How a modelled antibody meets a helical phage protein

The target today was a phage protein, possibly only one domain of a longer chain, and the binder was an antibody Fv, made of the two variable domains VH and VL. All the structures and binding effects I describe were computed, not measured, and only experiments could confirm them.

The target's sequence was: MSFNLANKTLAERAEIEDEKSRLFDLWQSNLGKAKGEAARLFGERAKRKGRWAEWVRSELDGMSPPEYANMVRSEVNRLMAANK

The antibody we started from was: VH: QVQLQESGPELVKPGASVKISCKASGYTFTSYIMSWVKQSNGKSLEWIGIIQPGNGKTNYNQKFKGKATLTVDQASSTAYMQLNSLTSEDSAVYYCVRLDYDLNSFDYWGQGTTLTVSS VL: DIVLTQSPSSIYASLGERVTLTCKASQDIYDIVNWFQQKPGKSPKTLIYRADQLVDGVPSRFSGGGSGQDYSLTISSLEFEDIGIYYCLQNAKYPYTFGGGTRLEIK

This is the structural model for those sequences.
């Protein structure tokens, strides 16, 4: 469900815009790092075989902030789709 | 329909300043980033910087720090670029272009503002 | 700064021909690549974002691809309206940078 600004107070609209700015800055500052980390995780698929997915979850749970971990997870999923 | 309408052509003397405007319509102004691009000799393109209209935060190409100043007026949905201490090397076409936060897409371009710096 | 090298500088091709333009980055740009077209005397029009995502309303004969440092734009069947200059742009890392362009001409 996307937020509709028409249903928000001025304070709530400001918070939404601040969060968008924060997420953009997070993306811009960490995109390369997240993609590199995803490549590292994906590269262990053959070595770890059936335990790989569990190991990836453990690695992602150890990453912070959660938005960065989500960037890494999303990129791992992209690599999986591209290499199915 | 999304539209970016830039101010008209400028003919100015060396050493002067100019302020180019980019009026946005057809979308919520603060929901997208505004970027500025210089095109020299009808071909060579350089990124000048971005401004986040909701909070006024900017990021500049180091080459343009001190040369360009980016601002917005939210009430009029207008972005501005001021260029200072003009020389003939500043003669170019200047574009505003919208950057989508989520898609990393430069999706709509203004029509361009031609600046001629001449003695 | 990330350098984008486009090749070839010019393409002369026949109507209906498959055309491929390349954009090579000096380092990984993580698929954060826009392709845009500039027709003579006009402002740019973006065709592709994130390397392979087609902008709504752009004809399906355009496609993008590549990864890492090597990216391409393909026109599957060249049409007369496709003449112009094509640029790649990376917005993965500040400062954002452009390729030098590929001029596409008919015949």
């Amino acid at each position: 469900m996307s937020f509709n600004l028409a249903n928000k107070t001025l304070a709530e609209r400001a918070e939404i815009e601040d969060e968008k700015s924060r997420l953009f800055d997070l993306w811009q500052s960490n995109l390369g790092k997240a993609k590199g980390e995803a490549a590292r995780l994906f590269g262990e698929r053959a070595k770890r075989k059936g335990r790989w997915a569990e190991w990836v979850r453990s690695e992602l749970d150890g990453m912070s902030p959660p938005e960065y971990a989500n960037m890494v997870r999303s990129e791992v999923n992209r690599l999986m789709a591209a290499n199915k | 329909q999304v539209q970016l309408q830039e101010s008209g052509p400028e003919l100015v003397k060396p050493g002067a300043s100019v302020k180019i405007s980019c009026k946005a319509s057809g979308y919520t102004f603060t929901s997208y980033i505004m970027s500025w691009v210089k095109q020299s000799n009808g071909k060579s393109l350089e990124w000048i910087g971005i401004i986040q209209p909701g909070n006024g935060k900017t990021n500049y190409n180091q080459k343009f720090k001190g040369k360009a100043t980016l601002t917005v007026d939210q009430a009029s949905s207008t972005a501005y670029m001021q260029l200072n201490s003009l020389t003939s090397e500043d003669s170019a076409v200047y574009y505003c272009v919208r950057l989508d936060y989520d898609l990393n897409s430069f999706d709509y371009w203004g029509q361009g503002t031609t600046l001629t710096v001449s003695s | 700064d990330i350098v984008l090298t486009q090749s070839p500088s010019s393409i002369y091709a026949s109507l209906g021909e498959r055309v491929t333009l390349t954009c090579k980055a000096s380092q990984d740009i993580y698929d954060i690549v826009n392709w845009f077209q500039q027709k003579p005397g006009k402002s740019p029009k973006t065709l592709i974002y994130r390397a392979d995502q087609l902008v709504d309303g752009v004809p399906s004969r355009f496609s993008g691809g590549g990864s890492g440092q090597d990216y391409s734009l393909t026109i599957s069947s060249l049409e007369f309206e496709d003449i112009g200059i094509y640029y790649c742009l990376q917005n993965a890392k500040y400062p954002y940078t452009f390729g030098g362009g590929t001029r596409l001409e008919i015949k």

Residues are numbered straight along each chain. The site lay on helices of the target, mostly between Glu17 and Lys35, with Arg78 at one side. It mixed greasy surface (Phe24, Trp27, Leu31) with acids (Glu17, Asp18, Asp25), bases (Lys20, Lys35) and the polar residues Ser21 and Gln28.

In the starting model, VH covered the Phe24 end. Ile33, Ile50, Leu99 and Tyr101 lay against Phe24, Gln52 and Asn55 hydrogen-bonded to Ser21, and Lys57 paired with Asp25. VL covered the other end: Tyr30 and Ile32 sat by Leu31, Asp31 paired with Arg78, and Asn91, Ala92, Tyr94 and Tyr96 gathered around Gln28. That was our first template, and each mutant was judged against the template of its moment.

The first mutant carried two VL changes: glutamine in place of Tyr30 in CDR-L1, and asparagine in place of Lys93 in CDR-L3. Tyr30 lay over the target's Leu31, Gly32 and Lys35, while Lys93 only grazed Gln28. Double mutant vs. the template, predicted binding: advantage to the template, which stayed. Neither new side chain could be placed reliably. Glutamine has no aromatic ring to cover Leu31, which may be part of the reason, but the changes came together and can't be separated.

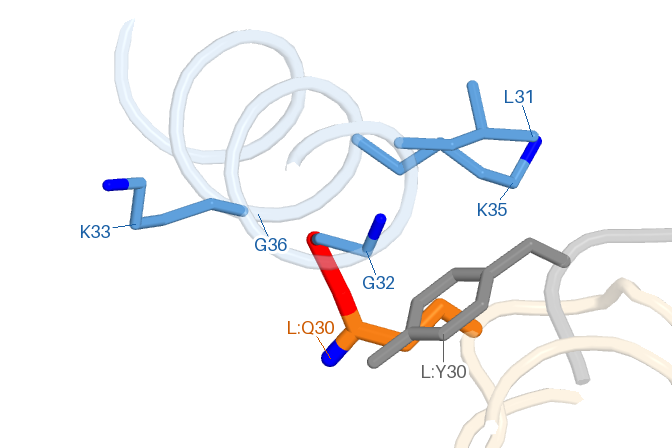
Glutamine (orange) in place of VL Tyr30 (gray), with the target's Leu31, Gly32, Lys33, Lys35 and Gly36 in blue. These views use one predicted model apiece and draw its polar contacts as dashes; the description keeps to bonds found in a majority of the models.

Next came tyrosine in place of VH Lys57, in CDR-H2. The lysine made a salt bridge with the target's Asp25. The way I see it, this change was a predicted loss for binding, and the template stood. The model offered no trustworthy position for the tyrosine. The likely reason is charge: tyrosine is neutral and can't replace a salt bridge to an acid.

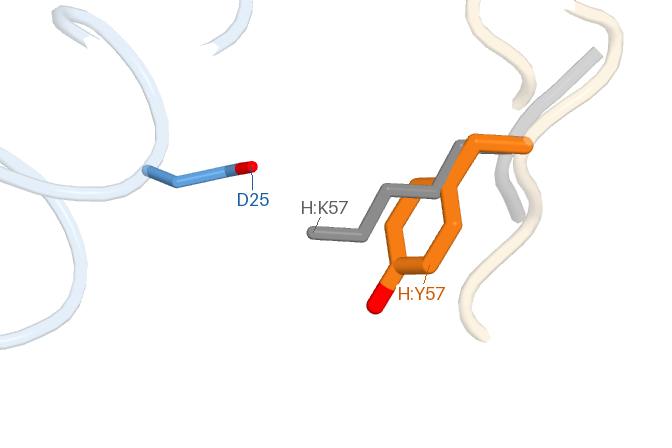
Tyrosine in place of VH Lys57, laid onto the earlier design's pose, near the target's Asp25.

The third mutant had tryptophan in place of VL Asn91, in CDR-L3. The asparagine met the target through its backbone, with a hydrogen bond to Gln28. Introduce the tryptophan, and what you got was a predicted improvement in binding, so this mutant became the template. The backbone bond to Gln28 survived, and the new side chain lay against the target's Trp27. I'd infer that a large aromatic group suited that greasy surface. It outweighed some losses, including VH Tyr101's contact with Lys20.

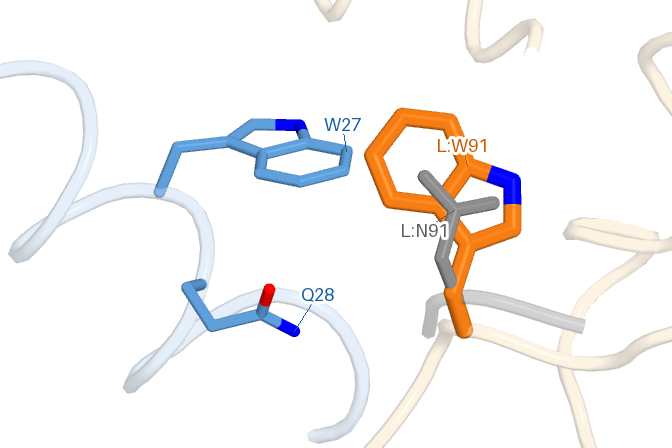
Tryptophan in place of VL Asn91, beside the target's Trp27 and Gln28.

On that new template we put arginine in place of VH Gln52, in CDR-H2. The glutamine hydrogen-bonded to the target's Ser21 and Asp25. Predicted binding with arginine worsened, and by a large margin, so the template was kept. The arginine had no dependable placement. It is longer than glutamine and positively charged, and the target's Lys20 is close by, so crowding or repulsion is a fair guess.

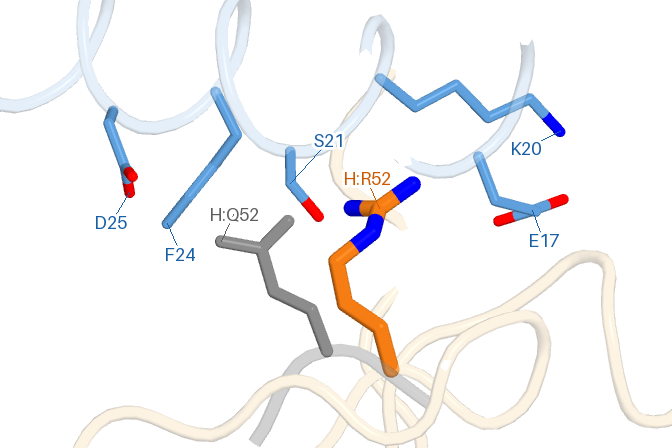
Arginine in place of VH Gln52, with the target's Glu17, Lys20, Ser21, Phe24 and Asp25.

Then we moved to CDR-H3, with proline in place of VH Asn104. The asparagine rested against the target's Trp27. If you made this change, predicted binding to the target went up, and the proline mutant became the template. Proline touched the same Trp27. Elsewhere, VL Tyr30 regained Leu31, while VH Thr30 lost a backbone hydrogen bond to Lys20. Those contacts don't really explain the gain; proline's stiffness may have helped hold the loop, but that is an inference.

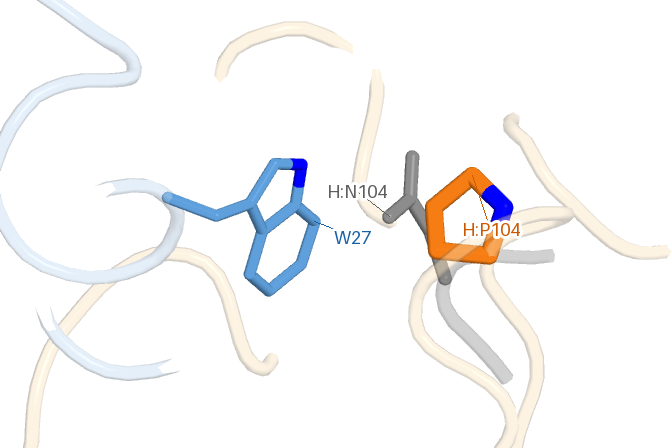
Proline in place of VH Asn104, against the target's Trp27.

The next mutant changed both chains: glycine in place of VH Asn55, and arginine in place of VL Tyr30. Asn55 lightly touched the target's Glu17, Asp18 and Ser21; Tyr30 covered Leu31, Gly32 and Lys35. Double mutant vs. the template, predicted binding: a large advantage to the template, which we kept. Neither replacement settled into a clear position. Arginine would bring positive charge towards Lys35, and glycine has no side chain to offer, but we can't say which hurt more.

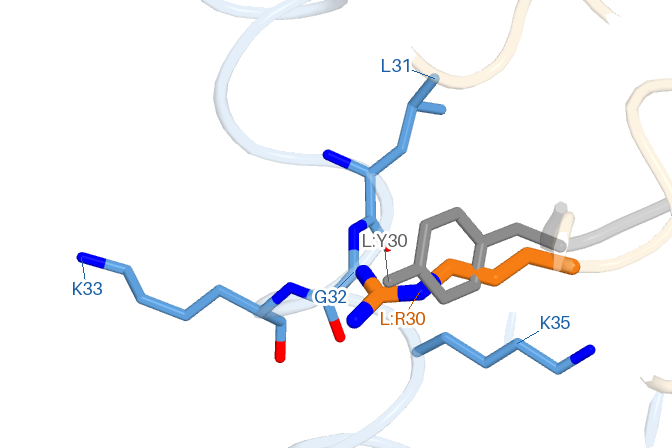
Arginine in place of VL Tyr30, laid onto the earlier design's pose, near the target's Leu31, Gly32, Lys33 and Lys35.

Back in CDR-H2, we tried lysine in place of VH Gly54, which only brushed the target's Glu17. The way I see it, this was a predicted loss for binding, and the template stayed put. That surprises people, because the lysine formed a salt bridge with Glu17, and Thr30, Ser31 and Tyr101 of VH all gained hydrogen bonds. The contacts don't explain the result. Perhaps the loop needed glycine's flexibility, at a cost the contacts don't show.

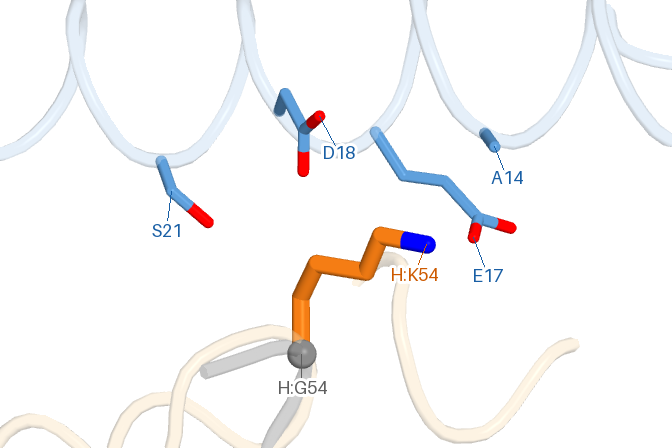
Lysine in place of VH Gly54, with the old binder laid onto the new pose, near the target's Ala14, Glu17, Asp18 and Ser21.

Two VL changes followed in CDR-L1: isoleucine in place of Tyr30, and valine in place of Ile32. Tyr30 covered Leu31, Gly32 and Lys35 of the target, and Ile32 touched Trp27 and Leu31. Introduce the pair, and what you got was a predicted decline in binding; the template held its place. Isoleucine reached the same three residues, but the smaller valine lost Trp27. Lost greasy contact is a plausible reason, though the pair can't be untangled.

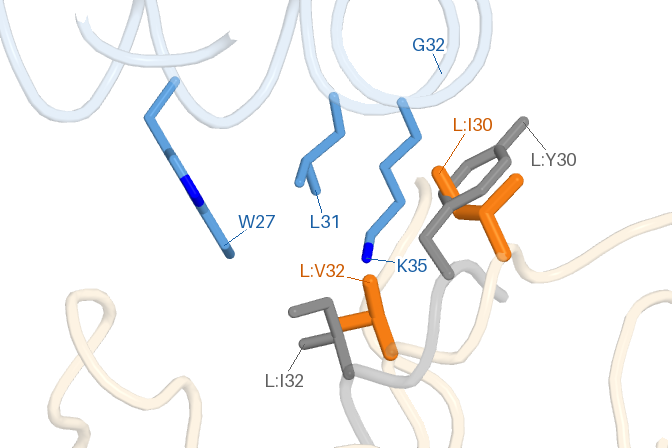
Isoleucine in place of VL Tyr30 and valine in place of VL Ile32, with the target's Trp27, Leu31, Gly32 and Lys35.

Now aspartate in place of VH Gly54, together with phenylalanine in place of VL Tyr94 in CDR-L3. The glycine barely met Glu17, and Tyr94 lay against Gln28. Predicted binding with this pair worsened greatly, and the template was unchanged. Phenylalanine still lay against Gln28. Aspartate gained a hydrogen bond to Ser21 but came up against Glu17, and two negative charges side by side are a likely part of the trouble.

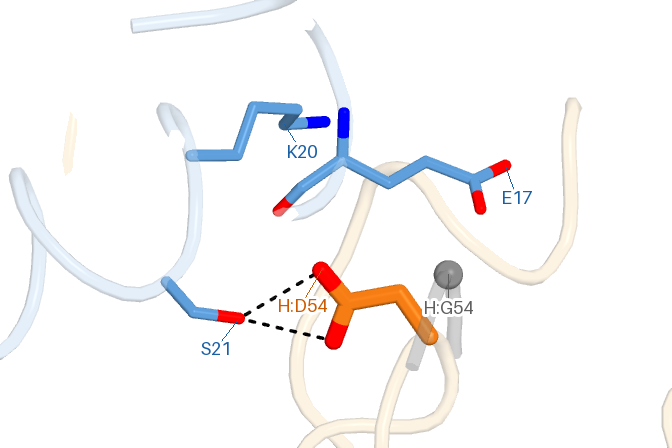
Aspartate in place of VH Gly54, near the target's Glu17, Lys20 and Ser21.

The next mutant was a very small change: phenylalanine in place of VL Tyr96, in CDR-L3. The tyrosine both lay against the target's Gln28 and hydrogen-bonded to it. If you made this change, predicted binding went down, and far down, so the template remained. Phenylalanine kept the packing and lost the hydrogen bond. Since the two side chains differ only by a hydroxyl, that polar group probably mattered a great deal here.

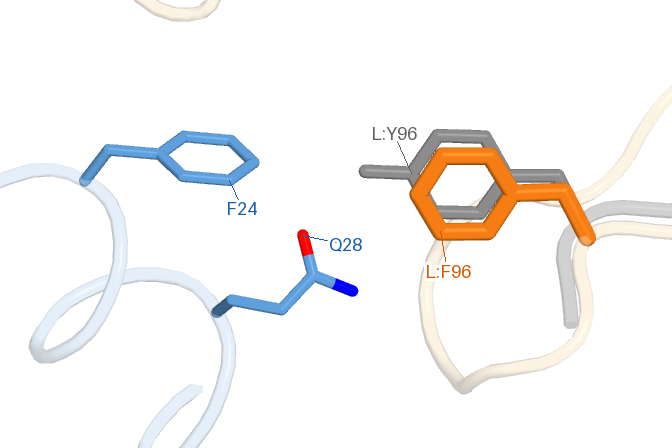
Phenylalanine in place of VL Tyr96, near the target's Phe24 and Gln28.

We returned to VH Lys57, this time with arginine in its place. The lysine held its salt bridge with Asp25. Arginine vs. the template, predicted binding: about a tie, so the template was not replaced. Arginine kept the salt bridge and added a hydrogen bond to Ser21. It seems the positive charge was what this position needed, and the extra bond brought no visible benefit.

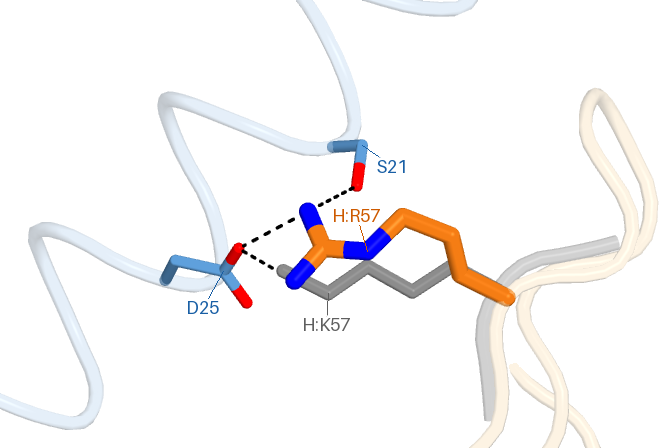
Arginine in place of VH Lys57, with the target's Ser21 and Asp25.

In CDR-H1 we tried glutamate in place of VH Ser31, which sat at the edge of the target's Lys20 with only slight contact. The way I see it, this was a predicted non-event for binding, and the template carried on. You might expect an acid to seek out a lysine, but the glutamate touched Lys20 as lightly as the serine had, which probably explains why so little happened.

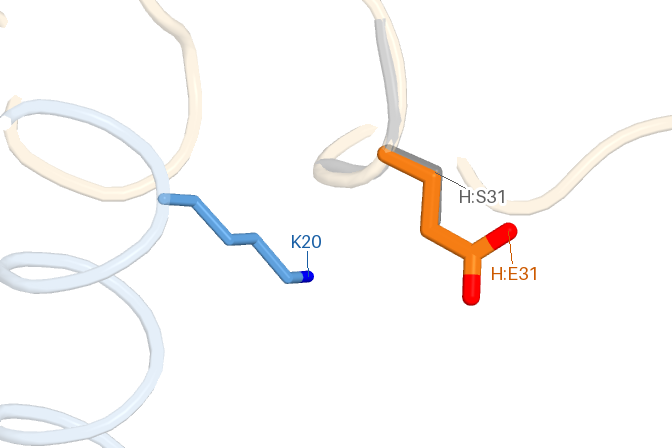
Glutamate in place of VH Ser31, near the target's Lys20.

Another pair: arginine in place of VH Gly54, and valine in place of VL Ala92 in CDR-L3. Gly54 hardly touched Glu17, and Ala92 gave a backbone hydrogen bond to Gln28. Introduce both, and what you got was a steep predicted decline in binding; the template survived. Arginine made salt bridges with Glu17 and Asp18, and valine kept the backbone bond while touching Leu31. But VH Gln52, VL Tyr30 and VL Ile32 each lost packing, so the new contacts may have come at the expense of old ones.

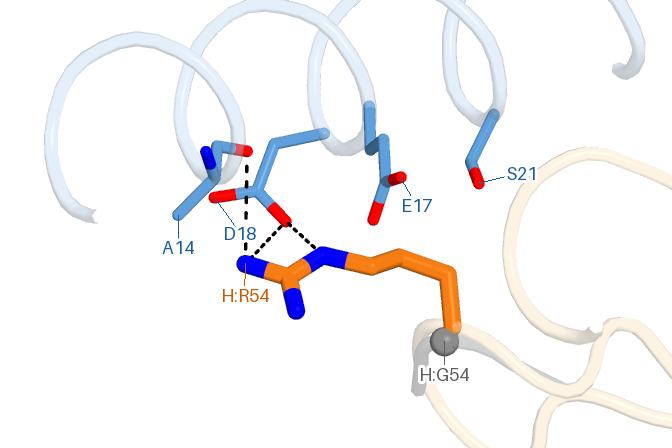
Arginine in place of VH Gly54, with the old binder laid onto the new pose, near the target's Ala14, Glu17, Asp18 and Ser21.

VL Tyr96 came up again, now with arginine in its place. The tyrosine still packed against Gln28 and hydrogen-bonded to it. Predicted binding with arginine worsened by a wide margin, and the template was retained. The model had no firm position for the arginine. A long, charged chain is a poor stand-in for an aromatic ring, and that is my best inference.

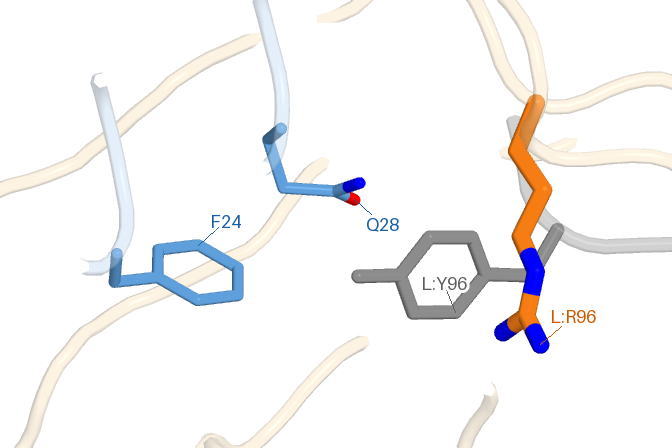
Arginine in place of VL Tyr96, near the target's Phe24 and Gln28.

The next mutant paired valine in place of VH Ile50, in CDR-H2, with threonine in place of VL Tyr30. Ile50 lay against Phe24, and Tyr30 covered Leu31, Gly32 and Lys35. If you made these changes, predicted binding went down, and the template stayed. Valine lost its steady contact with Phe24, and threonine held on only to Lys35. Both side chains are smaller than those they replaced, so lost greasy cover is the likely reason, in shares we can't assign.

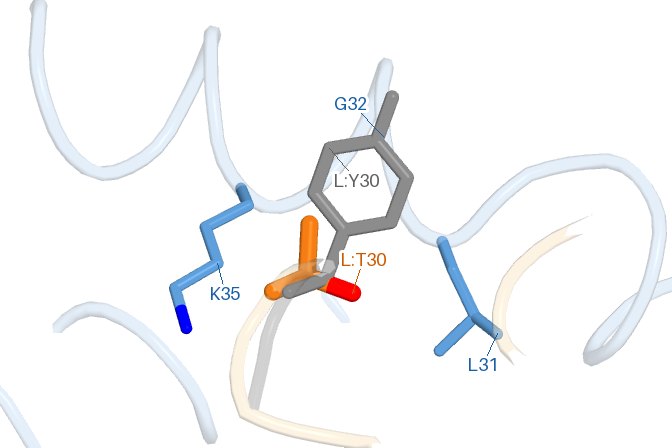
Threonine in place of VL Tyr30, with the target's Leu31, Gly32 and Lys35.

What about a bigger side chain in CDR-L1? We put tryptophan in place of VL Ile32, which nestled against Trp27 and Leu31. Tryptophan vs. the template, predicted binding: a large advantage to the template, which went forward. The tryptophan's position was unclear in the model. It is much bulkier than isoleucine, so a lack of room is a reasonable guess.

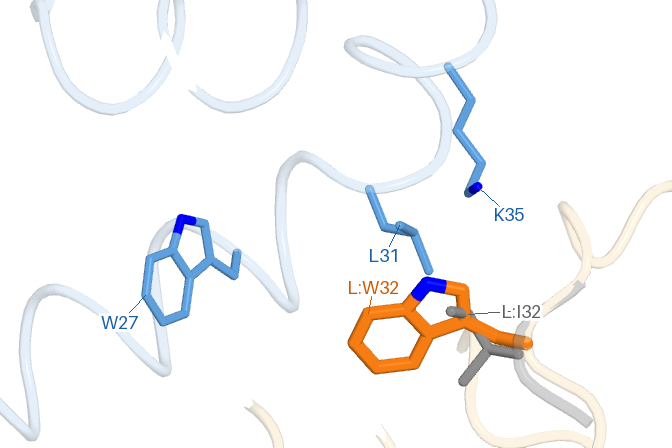
Tryptophan in place of VL Ile32, near the target's Trp27, Leu31 and Lys35.

We then repeated arginine in place of VH Gln52, now on the template with proline at VH 104. Here the glutamine hydrogen-bonded to Ser21 and packed on it. The way I see it, this was again a predicted loss for binding, and the template remained. This time the arginine was placed: it kept a hydrogen bond to Ser21 but also lay against Lys20. Two positive charges together would be unfavorable, which may be why.

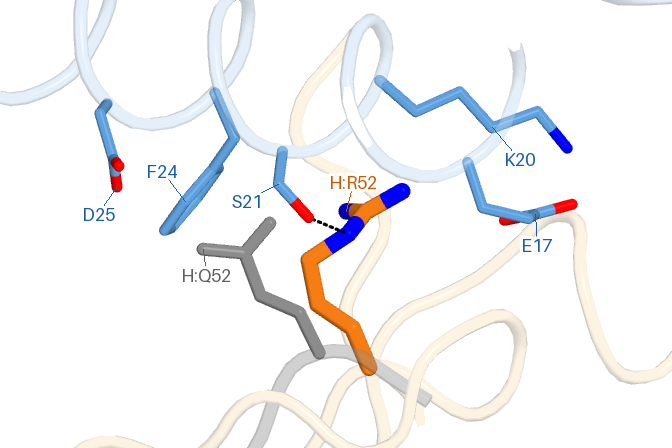
Arginine in place of VH Gln52, with the target's Glu17, Lys20, Ser21, Phe24 and Asp25.

Then came histidine in place of the same VH Gln52, along with valine in place of VL Ile29 in CDR-L1. The glutamine had its bond to Ser21; Ile29 had no steady contact with the target. Introduce the two, and what you got was a predicted improvement in binding, so this mutant became the template. Histidine gave up the hydrogen bond but packed on both Ser21 and Phe24, while Val29 still touched nothing. An aromatic ring beside Phe24 is a sensible reason, though the valine's share was never isolated. VH Asn55 also gained a hydrogen bond to Asp18.

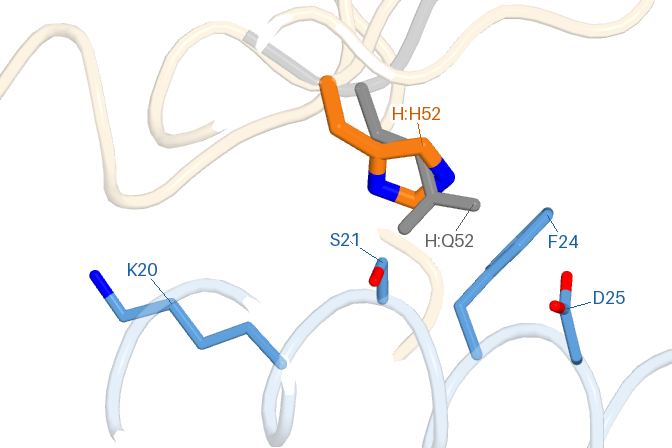
Histidine in place of VH Gln52, with the target's Lys20, Ser21, Phe24 and Asp25.

That mutant was the overall best, predicted to bind far better than the starting antibody. It carried four changes: His52 and Pro104 in VH, and Val29 and Trp91 in VL. Its sequence was: VH: QVQLQESGPELVKPGASVKISCKASGYTFTSYIMSWVKQSNGKSLEWIGIIHPGNGKTNYNQKFKGKATLTVDQASSTAYMQLNSLTSEDSAVYYCVRLDYDLPSFDYWGQGTTLTVSS VL: DIVLTQSPSSIYASLGERVTLTCKASQDVYDIVNWFQQKPGKSPKTLIYRADQLVDGVPSRFSGGGSGQDYSLTISSLEFEDIGIYYCLQWAKYPYTFGGGTRLEIK

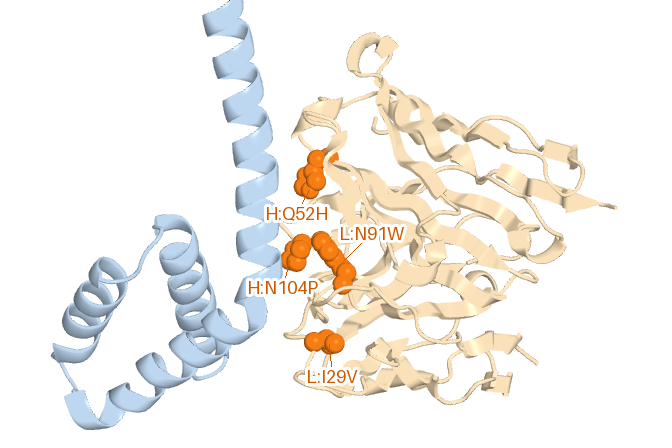
The whole final complex, target pale blue and binder pale orange, with the side chains that differ from the start as orange spheres.

So what does this target want from a binder? The predictions favor greasy and aromatic side chains over Phe24, Trp27 and Leu31. In VH, that means Ile33, Ile50 and Tyr101 near Phe24, with Pro104 on Trp27. In VL, it means Trp91 on Trp27, and an isoleucine at 32, where tryptophan lost badly and valine lost only as part of a pair.

They favor a positive charge at VH 57, facing Asp25; lysine and arginine were equivalent, and tyrosine was worse. At VH 52, they favor histidine, with the caveat about its partner, and disfavor arginine, which lost twice. They favor keeping VH Gly54: lysine lost there alone, and aspartate and arginine lost in pairs, even when they made new contacts.

At VL 96, keep the tyrosine, hydroxyl included. At VL 30, tyrosine looks best, since glutamine, arginine, isoleucine and threonine all lost, but each had a partner change, so hold that one loosely. And don't judge a mutant by counting its contacts: at VH Gly54, added salt bridges still went with weaker predicted binding.